The target is an archaeal cytidylate kinase.

Target sequence: MIITISGTPGSGKSTVAKAVAKEFKLKHYSAGDFMREMAAERGISLEELSKLAEEDISVDREIDARNKRLAKEDNFIIDSRLAFHFLPKAIKIFLKVNPKIAAKRIWKDIQDKKRMVEIFKSEKEVLGGILARQRSDVSRYKKYYNLDYLDEKNYDFVLDTSKLNLQESIEETLKFIRKKII

Starting binder sequence: VRPSSPAFWDLMFEDFADRLEDFLSKSSDDGSDDASKLAKSFLKKFYKAFEKGNFDEARKLFLKFYKKFKKLL

The two are predicted to dock like this:
Amino acid sequence: MIITISGTPGSGKSTVAKAVAKEFKLKHYSAGDFMREMAAERGISLEELSKLAEEDISVDREIDARNKRLAKEDNFIIDSRLAFHFLPKAIKIFLKVNPKIAAKRIWKDIQDKKRMVEIFKSEKEVLGGILARQRSDVSRYKKYYNLDYLDEKNYDFVLDTSKLNLQESIEETLKFIRKKII
Amino acid sequence: VRPSSPAFWDLMFEDFADRLEDFLSKSSDDGSDDASKLAKSFLKKFYKAFEKGNFDEARKLFLKFYKKFKKLL
């Protein structure tokens, strides 16, 4: 069983993926795990690999080769926004969240009257950053892959986490997966 | 001049944001310890770089944060 999980910032993607992995005894991969493994295989730091990636297309070709090898594996969940594209036979899950709720989840502060003004300012700045990051991701993914990762037609299951806590998001995701494998 | 490696940086930016968000979710609710305050500052600056369309700044912030907090990631 192969599962991909994509999501927008603040949706709880990584936490839900780890919970699904535990429930179904799946290996869990994250977006960064392959980069850390690649650096280790080359005997260099991740910082050194990042410098190579700016000048050497072989880093991108190695990422593509890893995606092809991953398609031959079984019994894993991968927590990465574009994995649905590289794993067409996977169960494809998308977690979304209202960007205002995402900003609130990411930027918590102490509750007092003075901090209520600071909370609002920081949440507004984080909201602006989330929206800019999302616009940038959509633009780059369209340019490089001809993809829209926000298109819900890409996925077998779309969950809006805006009104769910993490446990409820996990339960709804587990419920879908159990129904799919029966 | 060869183009940047967009696939590498897309994955690294996704990982950076995910790790900061995960770290902050495990820190104290008031966010008062020094590591939490620094992580919030980096995350805010990182998202602001995307708001300005300055991806070189986002990359530099990632590398600076990683050097300071690699034991936390």

All structures and binding outcomes here are computed predictions, and none is measured in an assay.

For binding to the target, the binder double mutation D18Y/F50N is predicted to be detrimental. The variant has no reliable placement, so its contacts are unknown. In the starting design, binder D18 forms a salt bridge with target K13 and binder F50 rests against target R133 and S136. Losing either the charge or the ring could matter. The starting design remains the incumbent.

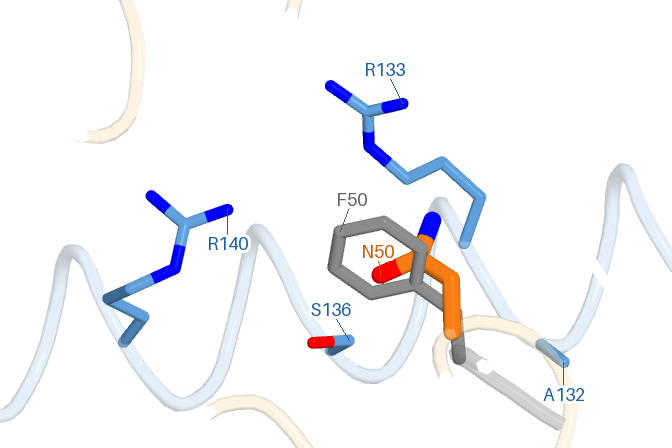
F50N near target A132, R133, S136 and R140, with the old side chain gray, the new one orange and target residues blue. Dashes in these pictures mark polar contacts in a single prediction; the description keeps to bonds found in a majority of the models.

Our model suggests that L11A/K40A greatly enhances recognition of the target. In the binder's first helix, A11 keeps leucine's contacts with target A31 and M35 but gives up I63. In the second helix, position 40 moves from target W107 to I119 and F120. Smaller side chains may let both helices settle more closely, though neither mutation is tested alone. This variant becomes the incumbent.

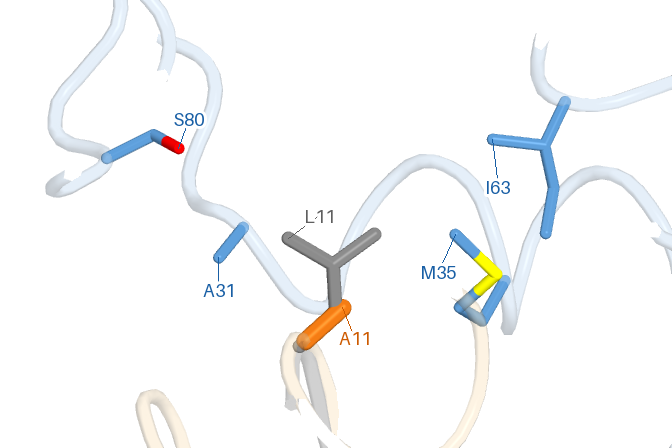
L11A with target A31, M35, I63 and S80.

In silico, the E21L/F46W variant's affinity improves over the incumbent's. Binder L21 gives up glutamate's salt bridge to target R133 but stays against I106, a plausible partner for a hydrophobic side chain. Binder W46 only grazes target R133, while binder L24 and A40 gain contact with target I110. The added nonpolar contact may outweigh the lost ion pair. Both mutations are carried forward.

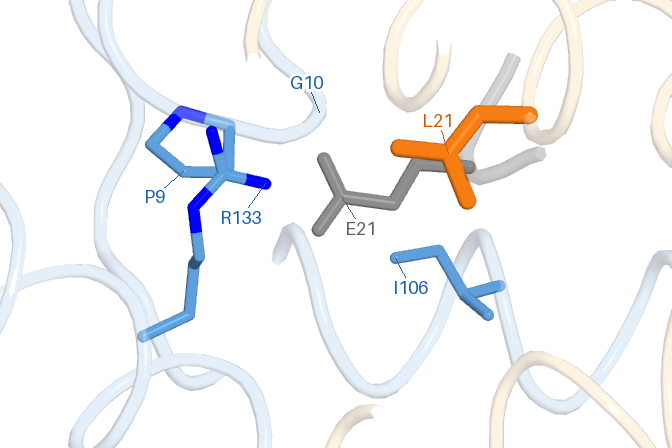
E21L with target P9, G10, I106 and R133.

For binding, F8N/L24F is predicted to be strongly detrimental, and the model cannot place the variant with confidence. Binder F8 normally fills a largely hydrophobic pocket of target M35, L46, L49, S50, A53 and V59, which a small polar asparagine should suit poorly. Binder L24 lies against target I110, where a ring might also fit badly. The incumbent stays.

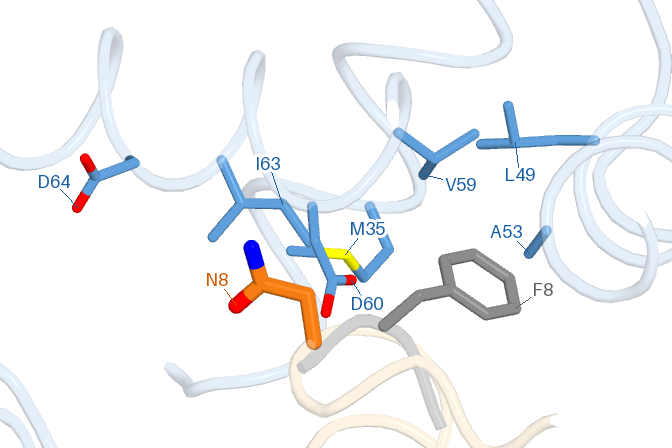
F8N, laid onto the earlier design's pose, with target M35, L49, A53, V59 and I63.

Our model suggests that V1Q/A17E enhances recognition of the target. Binder position 1 makes no lasting contact before or after. Binder A17 only brushes target R133, whereas E17 forms salt bridges with target R81 and R133 and touches P9. An acid between these arginines is the likelier source of the gain, although it is not isolated. This variant is the new incumbent.

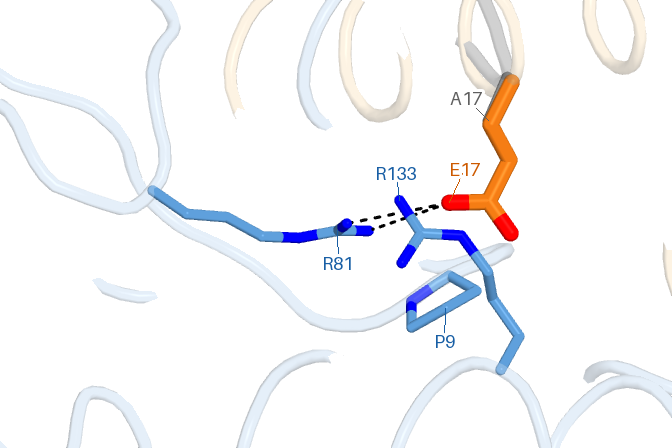
A17E with target P9, R81 and R133.

In silico, the D22E/K67R variant's affinity is on par with the incumbent's. Binder E22 reaches target K18, and binder R67 turns an existing contact with target E47 into a salt bridge. These ion pairs may be too exposed to water to add much. Neither mutation is kept.

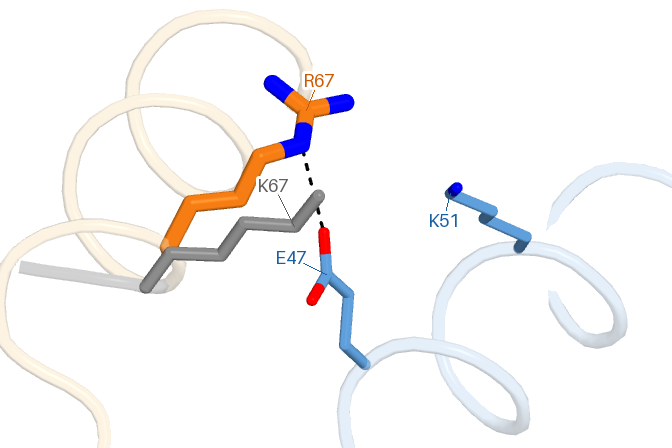
K67R with target E47 and K51.

For binding, R19E/L43T is predicted to be detrimental. Binder E19 removes arginine's like-charge approach to target R36 but finds no stable partner. Binder T43 still touches target F120, with less nonpolar surface than leucine offers. That may cost more than the charge reversal returns, and binder F8 also loses target V59. The incumbent is unchanged.

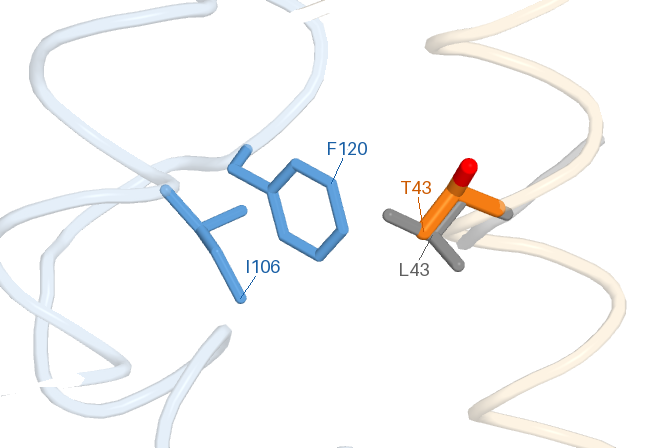
L43T with target I106 and F120.

Our model suggests that L24I/E51D hinders recognition of the target. Binder I24 keeps its backbone hydrogen bond to target K113 but loses I110. The shorter binder D51 gains a salt bridge to target R135 while losing G128 and a hydrogen bond to the G129 backbone. Shape and reach seem to matter even in conservative swaps, and the pair is dropped.

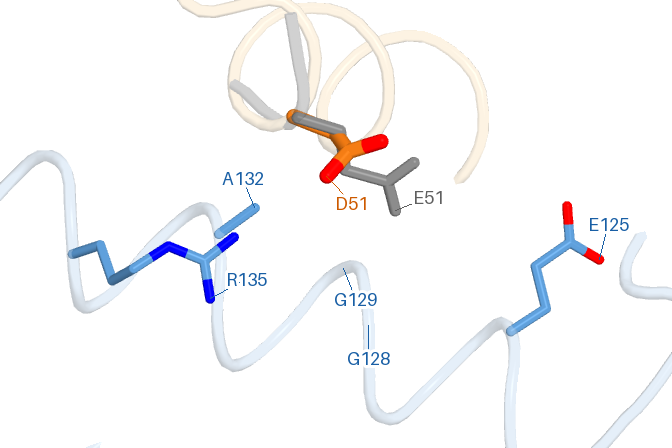
E51D with target G128, G129, A132 and R135.

In silico, the F13V/F50M variant's affinity falls far below the incumbent's. Binder V13 makes firmer contact with target R133 than phenylalanine does, but binder M50 keeps only R133, losing A132 and S136. Together with the earlier F50N variant, this suggests that a flat ring suits this helix surface, though both results include a second mutation. The incumbent stands.

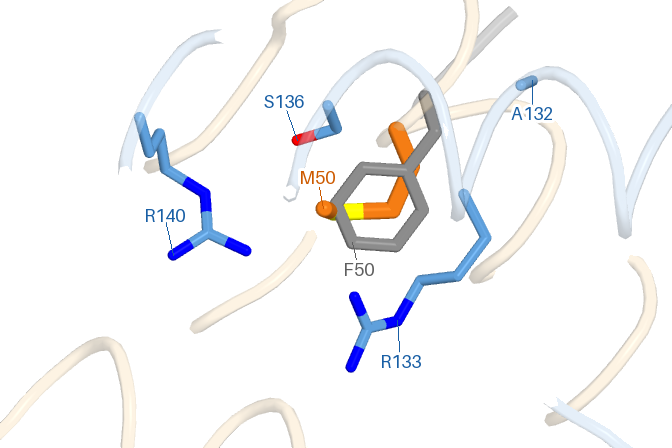
F50M with target A132, R133, S136 and R140.

For binding, P3Q/K26G is predicted to be roughly neutral. Binder loop position 3 only skims the target with either residue. Binder position 26 hydrogen-bonds to target K113 through its backbone, which glycine does too. Neither side chain appears important, and the mutations are not retained.

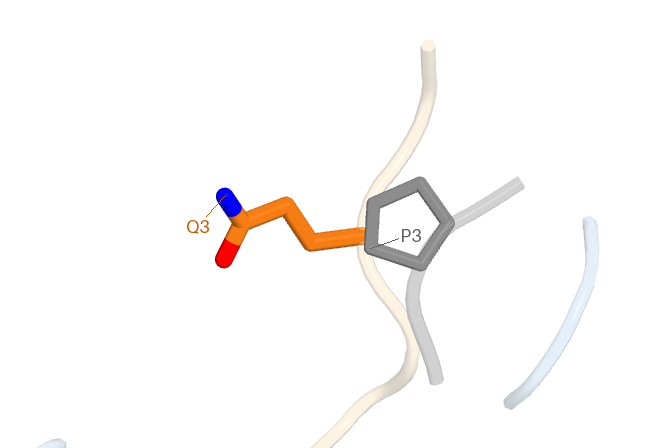
P3Q, with no target residue close enough to be drawn.

Our model suggests that A7Y/S28E has little effect on recognition of the target. Binder Y7 keeps alanine's contacts with target I63 and Y145 and extends to M35, L82 and F86, while binder E28 has no steady partner. Binder F8, D10 and A11 lose target V59, Y145 and M35 respectively, so the ring may simply trade one set of contacts for another. The incumbent stays.

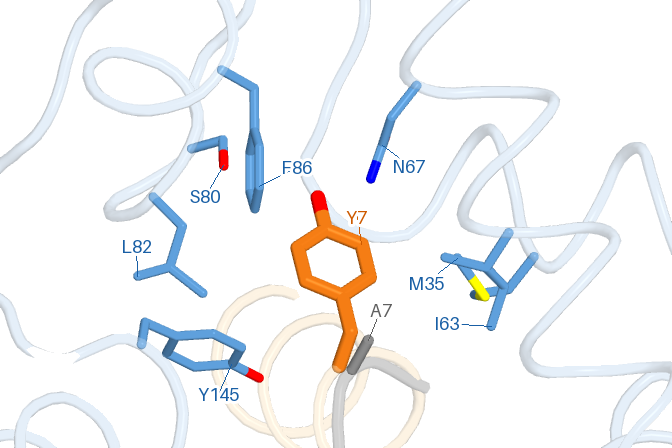
A7Y with target M35, I63, L82, F86 and Y145.

In silico, the Y47R/F55L variant's affinity declines relative to the incumbent's. Binder Y47 spans target F120, G129, I130 and R133, whereas arginine keeps only G129 and I130. Binder L55 still touches target R140. The lost aromatic coverage is a plausible cause, and the variant is set aside.

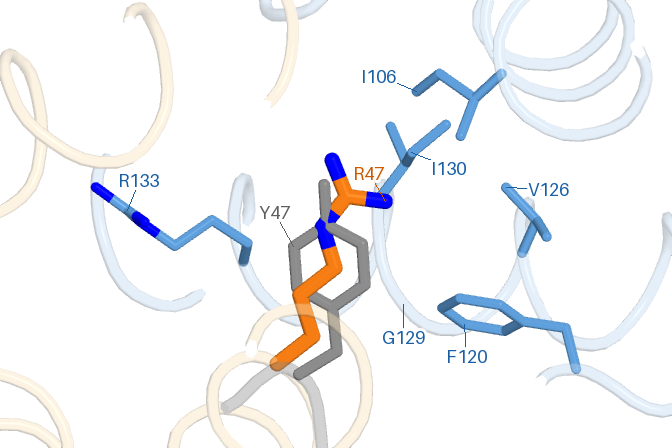
Y47R with target F120, G129, I130 and R133.

For binding, E17G/Y47L is predicted to be strongly detrimental. Binder G17 loses the salt bridges to target R81 and R133, and glycine may also loosen the helix. Binder L47 touches only target G129, so hydrophobicity alone does not seem to reproduce tyrosine's fit. The two effects cannot be separated, and neither mutation is kept.

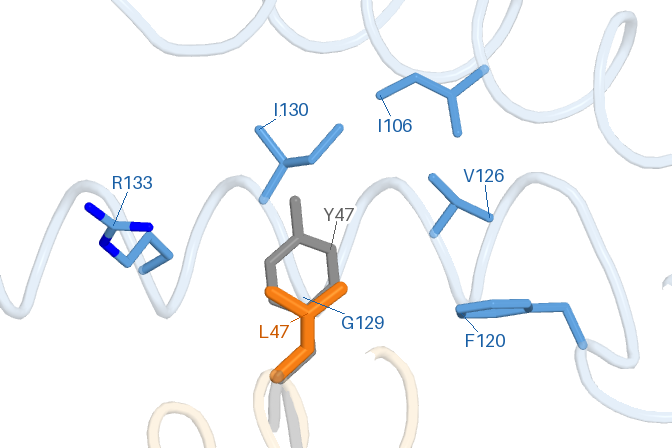
E17G is paired with the mutation shown, Y47L, near target F120, G129, I130 and R133.

Our model suggests that Y47K/R59A severely hinders recognition of the target. No dependable complex emerges, so the new contacts cannot be read. The mutations remove both the binder's Y47 ring and its R59 salt bridge to target E54. Arginine, leucine and lysine at position 47 all accompany predicted losses, which points to a need for the ring's breadth. The incumbent holds.

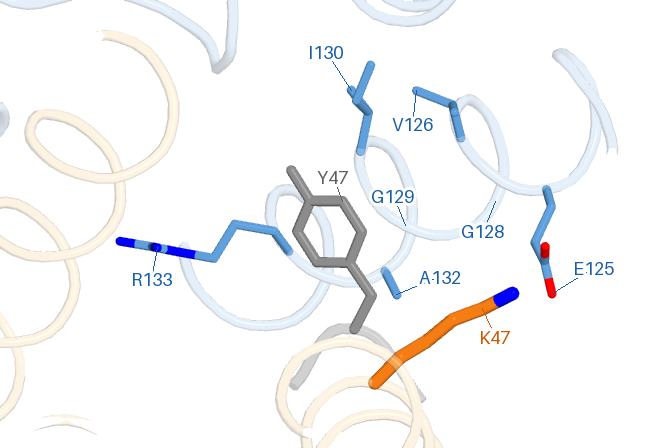
Y47K with target E125, G129, I130 and R133.

In silico, the R2N/S36R variant's affinity about matches the incumbent's. Binder N2 loses arginine's hydrogen bond to the target E55 backbone and only grazes Y144. Binder position 36 exchanges contact with target K113 for a hydrogen bond to the D109 backbone. These changes may offset each other or simply matter little, and they are not adopted.

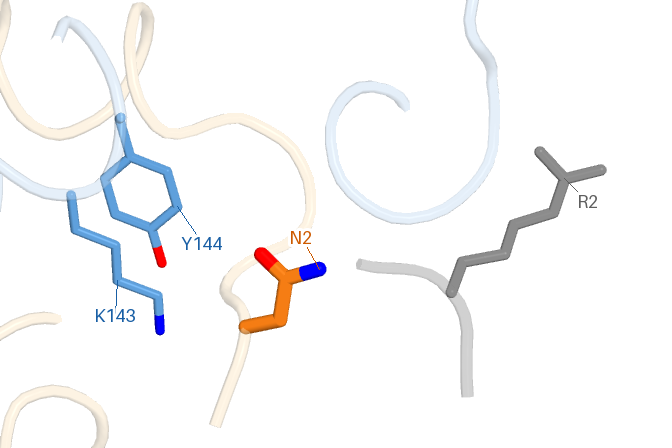
R2N, with the old binder laid onto the new pose, near target K143 and Y144.

For binding, D15S/K44P is predicted to be strongly detrimental. Binder D15 hydrogen-bonds to target S30 and the G32 backbone and pairs with R36, all of which serine hardly reaches. Binder P44 stays against target I119 and F120 but loses lysine's salt bridge to E125 and hydrogen bond to the I119 backbone. Proline may also distort the second helix. The incumbent stays.

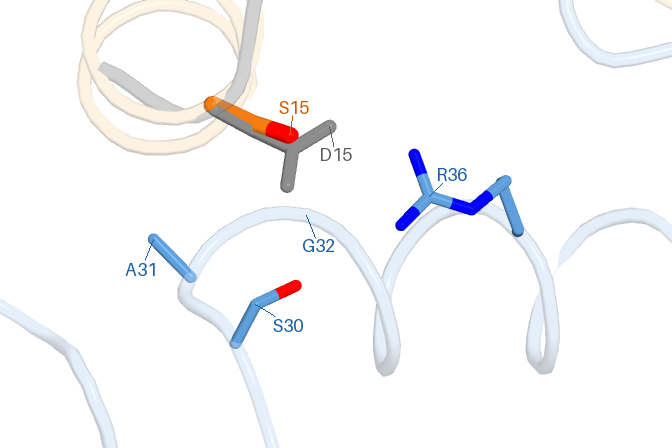
D15S with target S30, A31, G32 and R36.

Our model suggests that K70Y/L73W leaves recognition of the target about the same. Binder K70 only brushes target E47, and neither new ring makes a lasting contact. The binder's C-terminal end probably lies too far from the target for added bulk to help, and the pair is not kept.

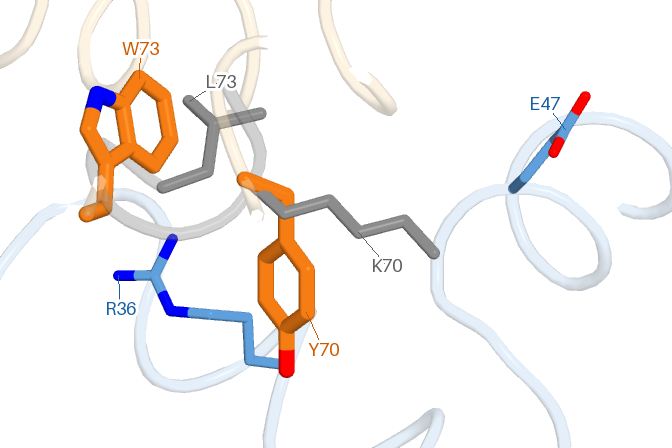
K70Y/L73W with target R36 and E47.

The best design overall carries V1Q/L11A/A17E/E21L/K40A/F46W. It has a confidently modelled interface and is predicted to bind far better than the starting design.

Final binder sequence: QRPSSPAFWDAMFEDFEDRLLDFLSKSSDDGSDDASKLAASFLKKWYKAFEKGNFDEARKLFLKFYKKFKKLL

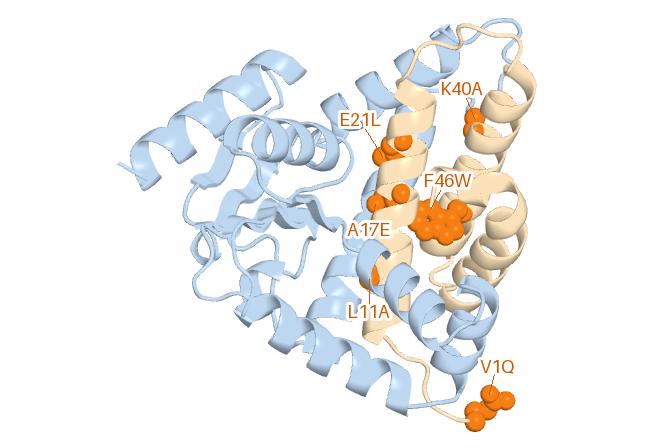
The final complex, with the target pale blue, the binder pale orange and side chains that differ from the start as orange spheres.

The predictions favor a binder whose first two helices combine aromatic anchors with well-placed charges, although paired mutations make each position's role an inference. Binder F8 fills the hydrophobic pocket around target M35, L49 and V59. Binder Y47 and F50 lay rings along the target helix from G129 to S136, with Y47 also reaching F120. Alanines are favored at binder 11 and 40, and leucines at binder 21, 24 and 43, which face target I106, I110 and F120 respectively.

Among charged positions, the predictions favor glutamate at binder 17 between target R81 and R133, aspartate at binder 15 beside target R36, and lysine at binder 44 beside target E125. Binder E51 has the reach to meet the target G129 backbone, and binder D10, E14 and D18 also face basic target residues, R140 and K13.

The predictions argue against removing the anchor rings, shortening these charged side chains, or placing glycine or proline within the contact helices. Extra salt bridges from binder 22 and 67, and changes near the binder's ends, bring little predicted benefit.